The starting design is a 90-residue minibinder that lays a β-sheet against a pyridoxamine 5'-phosphate oxidase family protein.

Target: MTTTPMPVLEELSAAEALRLMAGVPVGRVVFTEGALPAIRPVHFVLDDGGIVFRIVGAQRLADGLHNTVVAFQTDEYQADRGDGWTVTATGHATRITDQDEIARLARQLPLPWSDRGHMFRIEPELVTGRRLTR

Starting design: SEDDYTDVIRIAELGEGEYSVNGVLVNKETEDVYIINAHLEQKKGEKPVISEVRLSKLNSPKISEEEAKEILKIAKKFMKKAYKKFKKNQ

A model of the two together, with the target as the first chain:
């Protein structure tokens, strides 16, 4: 009787987690909307240690998100090899309203969804990650 | 040197001949994290130009001029490599 070797699941350092996060273009903002969990995929960049993204929605969405604690998740998984990683950052989301900063950051963010979203910044207060290798 | 760092650099096309360059360098020994942002423009038939380079060190209020120069030199090498790879795959 033989058993298949179990995959190895390892915790990532904060530095390695941030490095992996920087390598993907899309993450997910996880927040509370009307007492319910909500998840929005967004394009993002890292800027001076913050996570910058646009989120499309009504003004009330932006107002409700401002100065709240959110999670931001990225991952990459190679299904054919059974390996991958996930990284979650938790911190406060704040709306970016300075026009010079908006103009600067617009030149860093990819444009595939919309140029009309509200621009937000998450300052990570906790960064955790795990890697699965076979 | 470059061997002391791991990097991840992503290039995204913003418009014809205009690109954003965003990435991270991590020192293998210290685990210091550097966040890098730049803009790249290449007109047809011309050499690419990297501009508007920004560098910050995660969780550090100050970075010496000497450290900044060293990291920027390394970062520019990684950015050029990433751009060559990006263009090869277009």
């Amino acid at each position: 009787m033989t058993t298949t070797p179990m995959p190895v699941l390892e915790e990532l350092s904060a530095a390695e987690a941030l490095r992996l996060m920087a390598g993907v273009p899309v993450g997910r903002v996880v927040f509370t909307e009307g007492a319910l969990p909500a998840i929005r995929p967004v394009h993002f960049v890292l800027d001076d240690g913050g996570i910058v993204f646009r989120i499309v929605g009504a003004q009330r969405l932006a107002d409700g998100l401002h100065n709240t604690v959110v999670a931001f998740q990225t991952d990459e998984y190679q299904a054919d090899r059974g390996d991958g990683w996930t990284v979650t950052a938790t911190g406060h989301a704040t709306r970016i309203t300075d026009q010079d900063e908006i103009a600067r950051l617009a030149r860093q963010l990819p444009l595939p969804w919309s140029d009309r979203g509200h621009m937000f910044r998450i300052e990570p207060e906790l960064v955790t990650g795990r890697r699965l290798t076979r | 040197s470059e061997d002391d760092y791991t990097d991840v650099i992503r290039i995204a096309e913003l418009g014809e001949g205009e690109y954003s360059v965003n990435g991270v360098l991590v020192n293998k020994e210290t685990e210091d994290v550097y966040i890098i942002n730049a803009h790249l423009e290449q007109k047809k038939g011309e050499k690419p130009v990297i501009s508007e380079v920004r560098l910050s060190k995660l969780n550090s209020p100050k970075i010496s001029e000497e450290e900044a120069k060293e990291i920027l030199k390394i970062a520019k090498k990684f950015m050029k490599k990433a751009y060559k790879k990006f263009k090869k795959n277009q």

The binder's first two strands cover the target's R19 and A22, in a helix, and reach the loop at G23–P25. Binder N37 hydrogen-bonds to the backbone of target L46, while binder R54 and S56 meet target D47 and D48. Binder S20, N22, A38, H39 and E52 hold a second target helix at R107 and Q108. All structures and binding outcomes here are computed, not measured.

## Candidate 1: S20A

Under S20A, the interface is predicted to be neither stronger nor weaker. Alanine on strand 2 still rests against target Q108 but gives up serine's hydrogen bond to its backbone, so that bond seems dispensable on its own. The working design keeps S20.

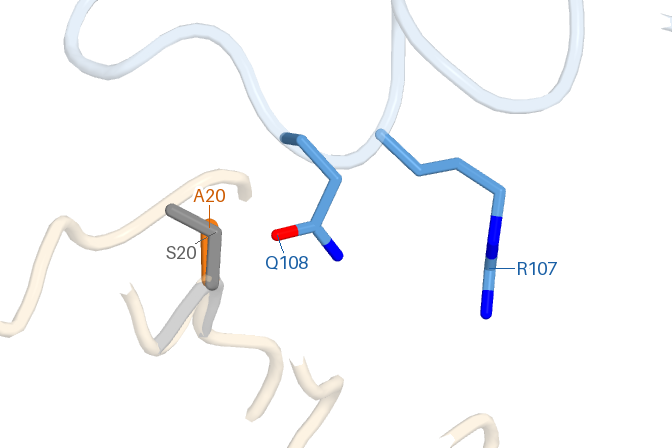
S20A beside target R107 and Q108, with the old side chain gray, the new one orange and target residues blue. These views use one predicted model apiece and draw its polar contacts as dashes; the text follows the consensus of the predictions, so the two can differ.

## Candidate 2: R10I

The predicted binding verdict on R10I is a loss. Isoleucine on strand 1 covers target G23, V24 and P25 as arginine does, but cannot hydrogen-bond to the G23 backbone. A polar tip may suit this loop better. R10 stays.

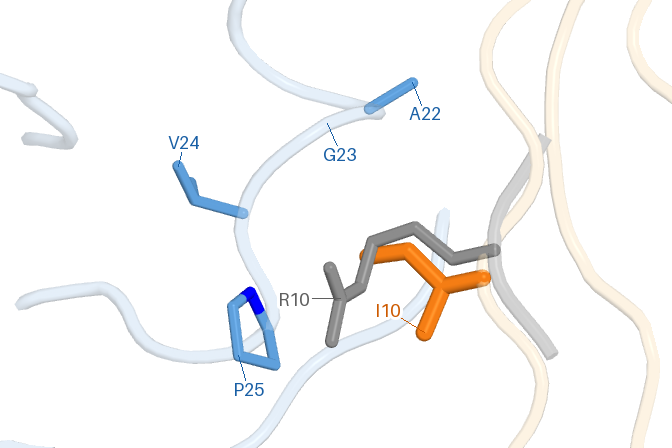
R10I beside target A22, G23, V24 and P25.

## Candidate 3: L14E and H39S

Against the working design, L14E with H39S ranks far lower for predicted binding, and no reliable binding arrangement emerges. Binder L14 and H39 both lie against target R107, with H39 adding a hydrogen bond. Removing two supports for that arginine may be too much. Neither swap is kept.

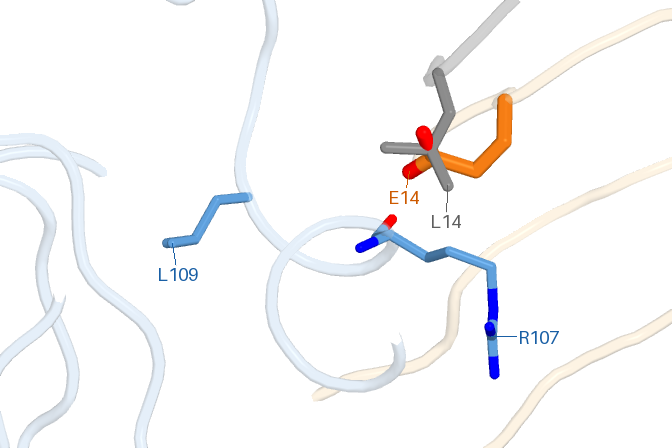
L14E beside target R107 and L109.

## Candidate 4: A38G and R54E

With A38G and R54E in place, binding is expected to be far weaker, and the binder cannot be placed with confidence. Glutamate puts a negative charge where R54 pairs with target D47. Glycine may loosen strand 3, where the A38 backbone bonds to target Q108. Either could be responsible, and both are dropped.

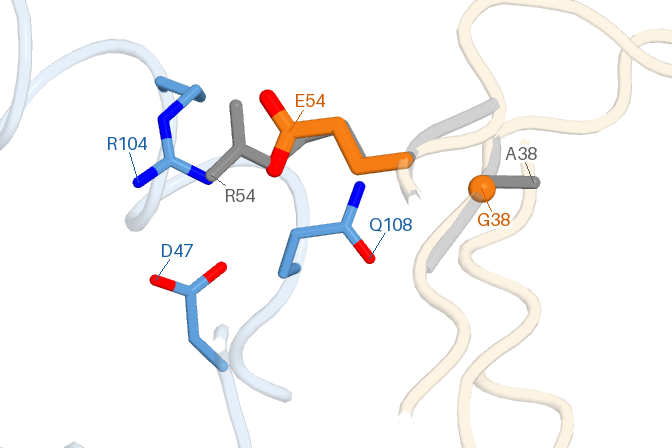
R54E and A38G, overlaid on the earlier design's pose, with target D47, R104 and Q108.

## Candidate 5: E52K and S56V

Under E52K and S56V, the modelled interface becomes far weaker, and its geometry is uncertain. Lysine turns the loop's salt-bridge partner for target R107 into a like charge, while valine lacks the hydroxyl that bonds to target D48. Their effects cannot be separated, and neither is kept.

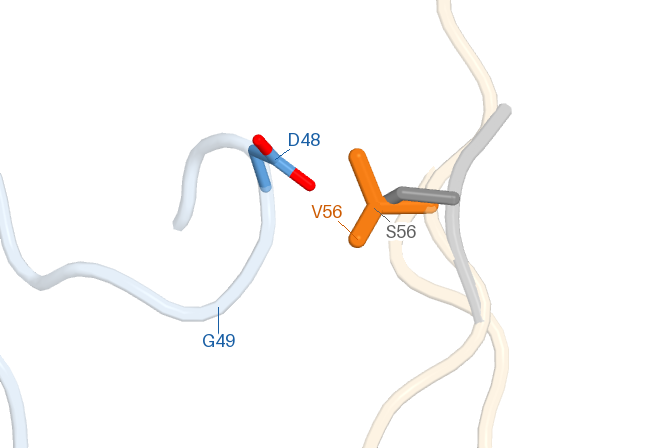
S56V, overlaid on the earlier design's pose, with target D48 and G49.

## Candidate 6: R10N and N22T

For R10N with N22T, the computed verdict is much worse binding, with no dependable docked structure. Both side chains get shorter, plausibly falling short of the target backbone that R10 bonds to at G23 and N22 at Q108. The starting sequence remains the working design.

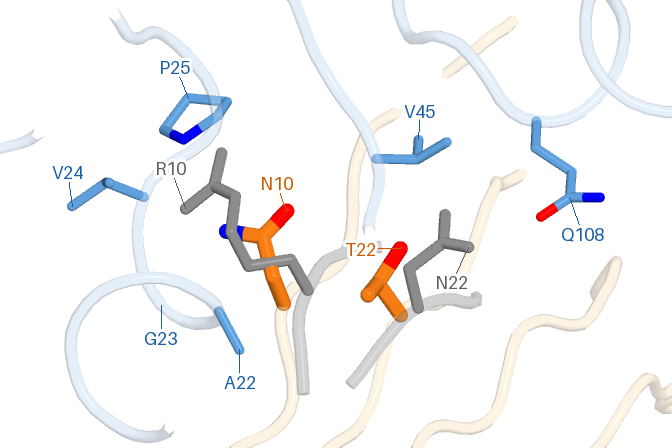
R10N and N22T with target A22–P25, V45 and Q108.

## Candidate 7: R10H and R54K

The R10H and R54K variant ranks below the working design for predicted binding. Histidine touches only target P25, losing G23 and V24. Lysine preserves the salt bridge to target D47 but no longer lies against target R104. A new contact between binder I35 and target D48 apparently does not compensate, and the pair is dropped.

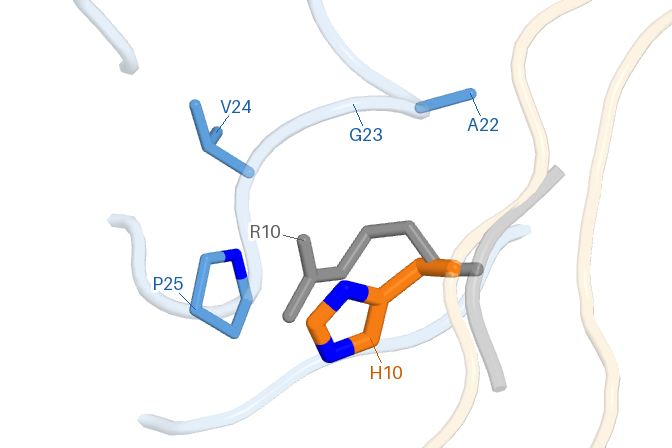
R10H beside target A22, G23, V24 and P25.

## Candidate 8: D7S and I35F

With D7S and I35F in place, predicted binding is stronger. Position 7 only grazes target R19 before and after. On strand 3, isoleucine meets just target L46, whereas the phenylalanine ring extends to D48 and G49. That wider coverage is a plausible cause, although neither swap is tested alone. Both enter the working design.

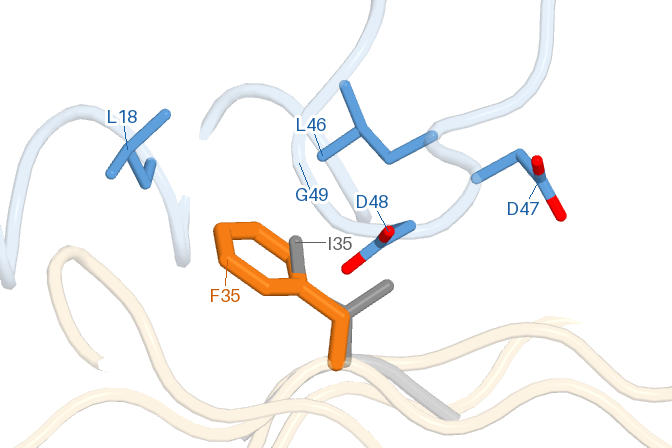
I35F with target L18 and L46–G49.

## Candidate 9: V8T

Under V8T, the interface is predicted to strengthen. Threonine has nearly valine's shape and keeps its contacts with target R19 and A22, while its hydroxyl adds a hydrogen bond to R19. Binder T6 also settles against that arginine. Adding a bond without losing fit probably explains the gain, and T8 is carried forward.

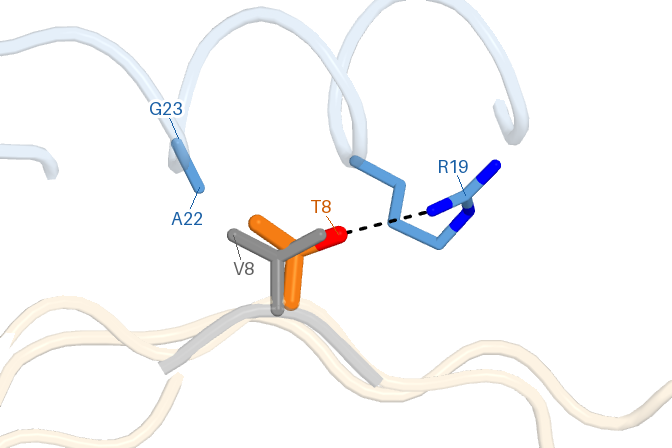
V8T beside target R19, A22 and G23.

## Candidate 10: E18R

The modelled binding verdict on E18R is steady. In the working design, E18 on strand 2 forms a salt bridge with target R107. Arginine makes no lasting contact, but binder H39 gains a bond to the R107 backbone, which may offset the loss. E18 stays.

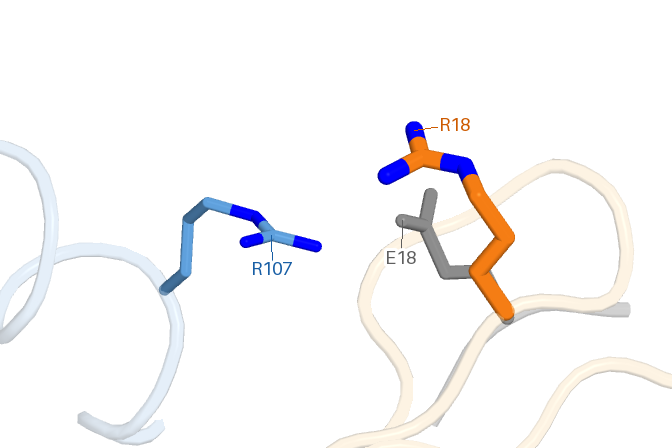
E18R near target R107.

## Candidate 11: E18K

E18K ranks level with the working design for predicted binding. Lysine also gives up the salt bridge. Binder H39 shifts its hydrogen bond to the backbone of target R107, and binder A38 loses its bond to target Q108. The contacts do not explain why this costs so little. E18 is retained.

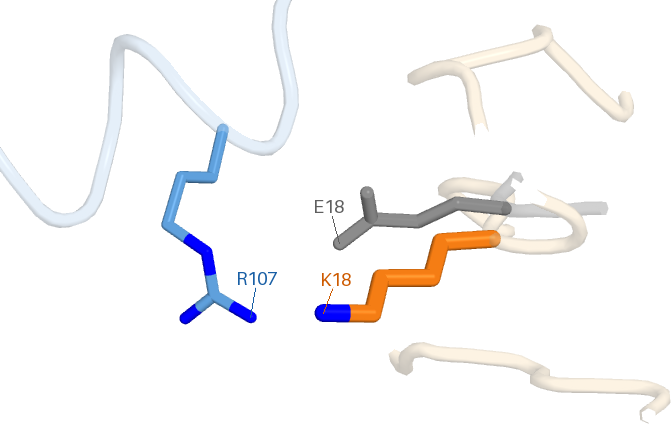
E18K near target R107.

## Candidate 12: G23F and H39W

With G23F and H39W in place, binding is expected to be far weaker. Binder G23 brushes target A22, but phenylalanine finds no stable partner. Tryptophan lies against target R107 without histidine's hydrogen bond, and binder S20 and N22 both lose their bonds to the target Q108 backbone. The added bulk may disturb the sheet's fit. Both swaps are discarded.

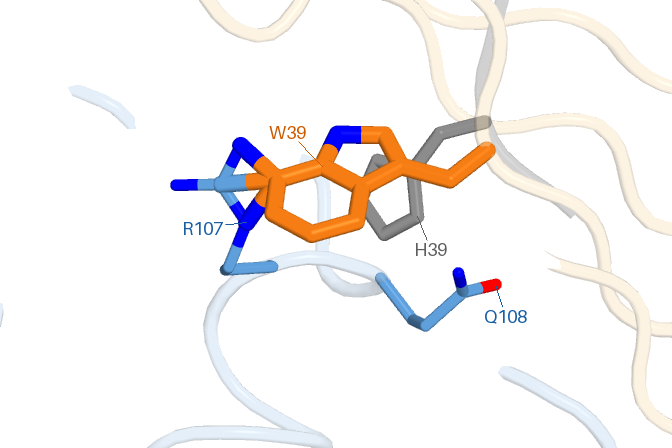
H39W beside target R107 and Q108.

## Candidate 13: V26M and R54Y

Under V26M and R54Y, the predicted interface becomes far weaker. Methionine adds target E16 to valine's contacts with A15 and R19, and binder E31 gains a bond to target S13. Tyrosine stays against target R104 but forfeits the salt bridge to D47. That loss is a likely contributor, though methionine may share the blame. Neither is kept.

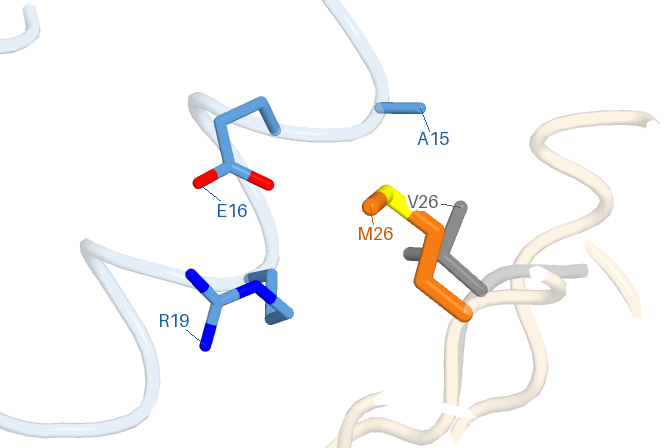
V26M beside target A15, E16 and R19.

## Candidate 14: S56Y

For S56Y, the computed verdict is about unchanged binding. Tyrosine on strand 5 trades a hydrogen bond to target D48 for contact with both D48 and G49, and binder R54 gains a salt bridge to D48. Binder F35 leaves D48 and takes over target L18 from binder L58. These exchanges seem to balance, and S56 stays.

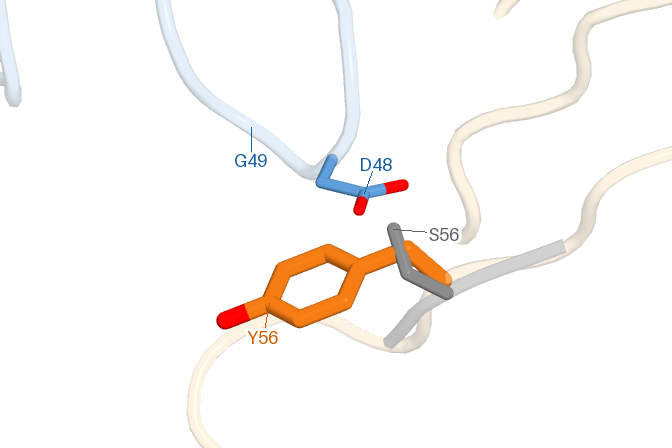
S56Y beside target D48 and G49.

## Candidate 15: R10Q

R10Q ranks about equal to the working design for predicted binding. By now, R10 covers target G23–P25 without its original hydrogen bond. Glutamine loses G23, keeps V24 and P25, and bonds to the backbone of target A22 and V24. A long, polar side chain appears sufficient without the charge. R10 remains.

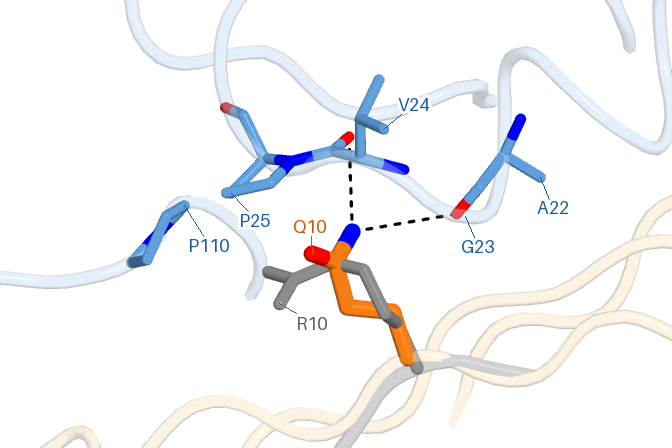
R10Q with target A22–P25 and P110.

## Candidate 16: F35A and H39Y

With F35A and H39Y in place, modelled binding is weaker. Alanine retains only target L46. Tyrosine touches target R107 and Q108, but bonds to the R104 backbone instead of R107. Binder V33 gains target L18, and binder S56 and L58 reach target G49. However, binder T6 leaves target R19, and binder S20 and N22 lose their bonds to the Q108 backbone. Those same bonds are lost in the H39W candidate, hinting that large rings fit poorly here. Both swaps are dropped.

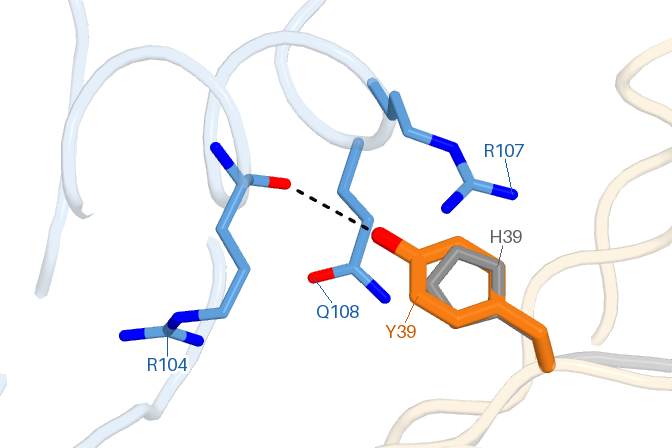
H39Y beside target R104, R107 and Q108.

## Candidate 17: V26W

Under V26W, the interface is predicted to weaken. Tryptophan on strand 2 keeps target A15 and R19 and adds E16, but binder T8 no longer rests against R19. The large ring may disturb that arginine's fit, so V26 stays.

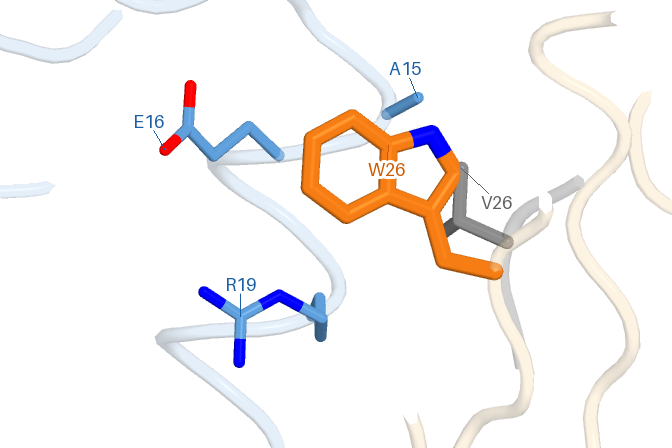
V26W beside target A15, E16 and R19.

## Final design

The best design is candidate 9, carrying D7S, V8T and I35F. It ranks far above the start for predicted binding, with a confidently modelled interface.

Final sequence: SEDDYTSTIRIAELGEGEYSVNGVLVNKETEDVYFINAHLEQKKGEKPVISEVRLSKLNSPKISEEEAKEILKIAKKFMKKAYKKFKKNQ

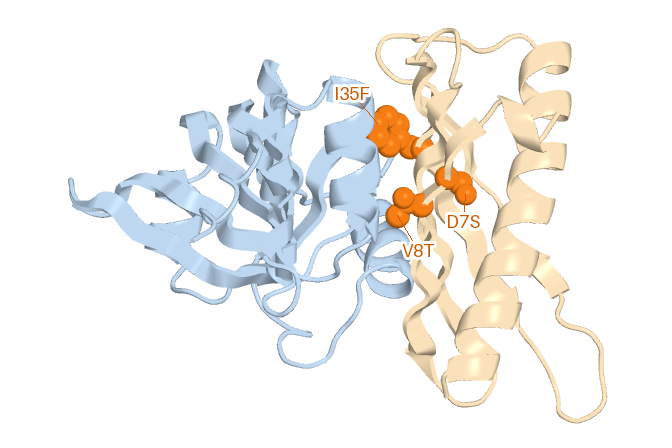
The final complex, with the target pale blue, the binder pale orange and side chains that differ from the start as orange spheres.

## What this target wants

The predictions favor compact side chains around target R19: a hydrogen-bonding threonine at binder position 8, and valine rather than tryptophan at 26. Binder position 10 suits a long polar residue, arginine or glutamine, against the target's G23–P25 loop. Phenylalanine at binder 35 covers target L46, D48 and G49, though its benefit is seen only together with D7S.

Evidence from paired swaps favors keeping binder R54 opposite target D47, and binder L14, N22, A38, H39 and E52 around target R107 and Q108. Charge reversals at 52 or 54 and large rings at 39 appear only in candidates predicted to bind worse, so they are best avoided. Binder positions 18, 20 and 56 tolerate the single swaps tried, with no predicted gain.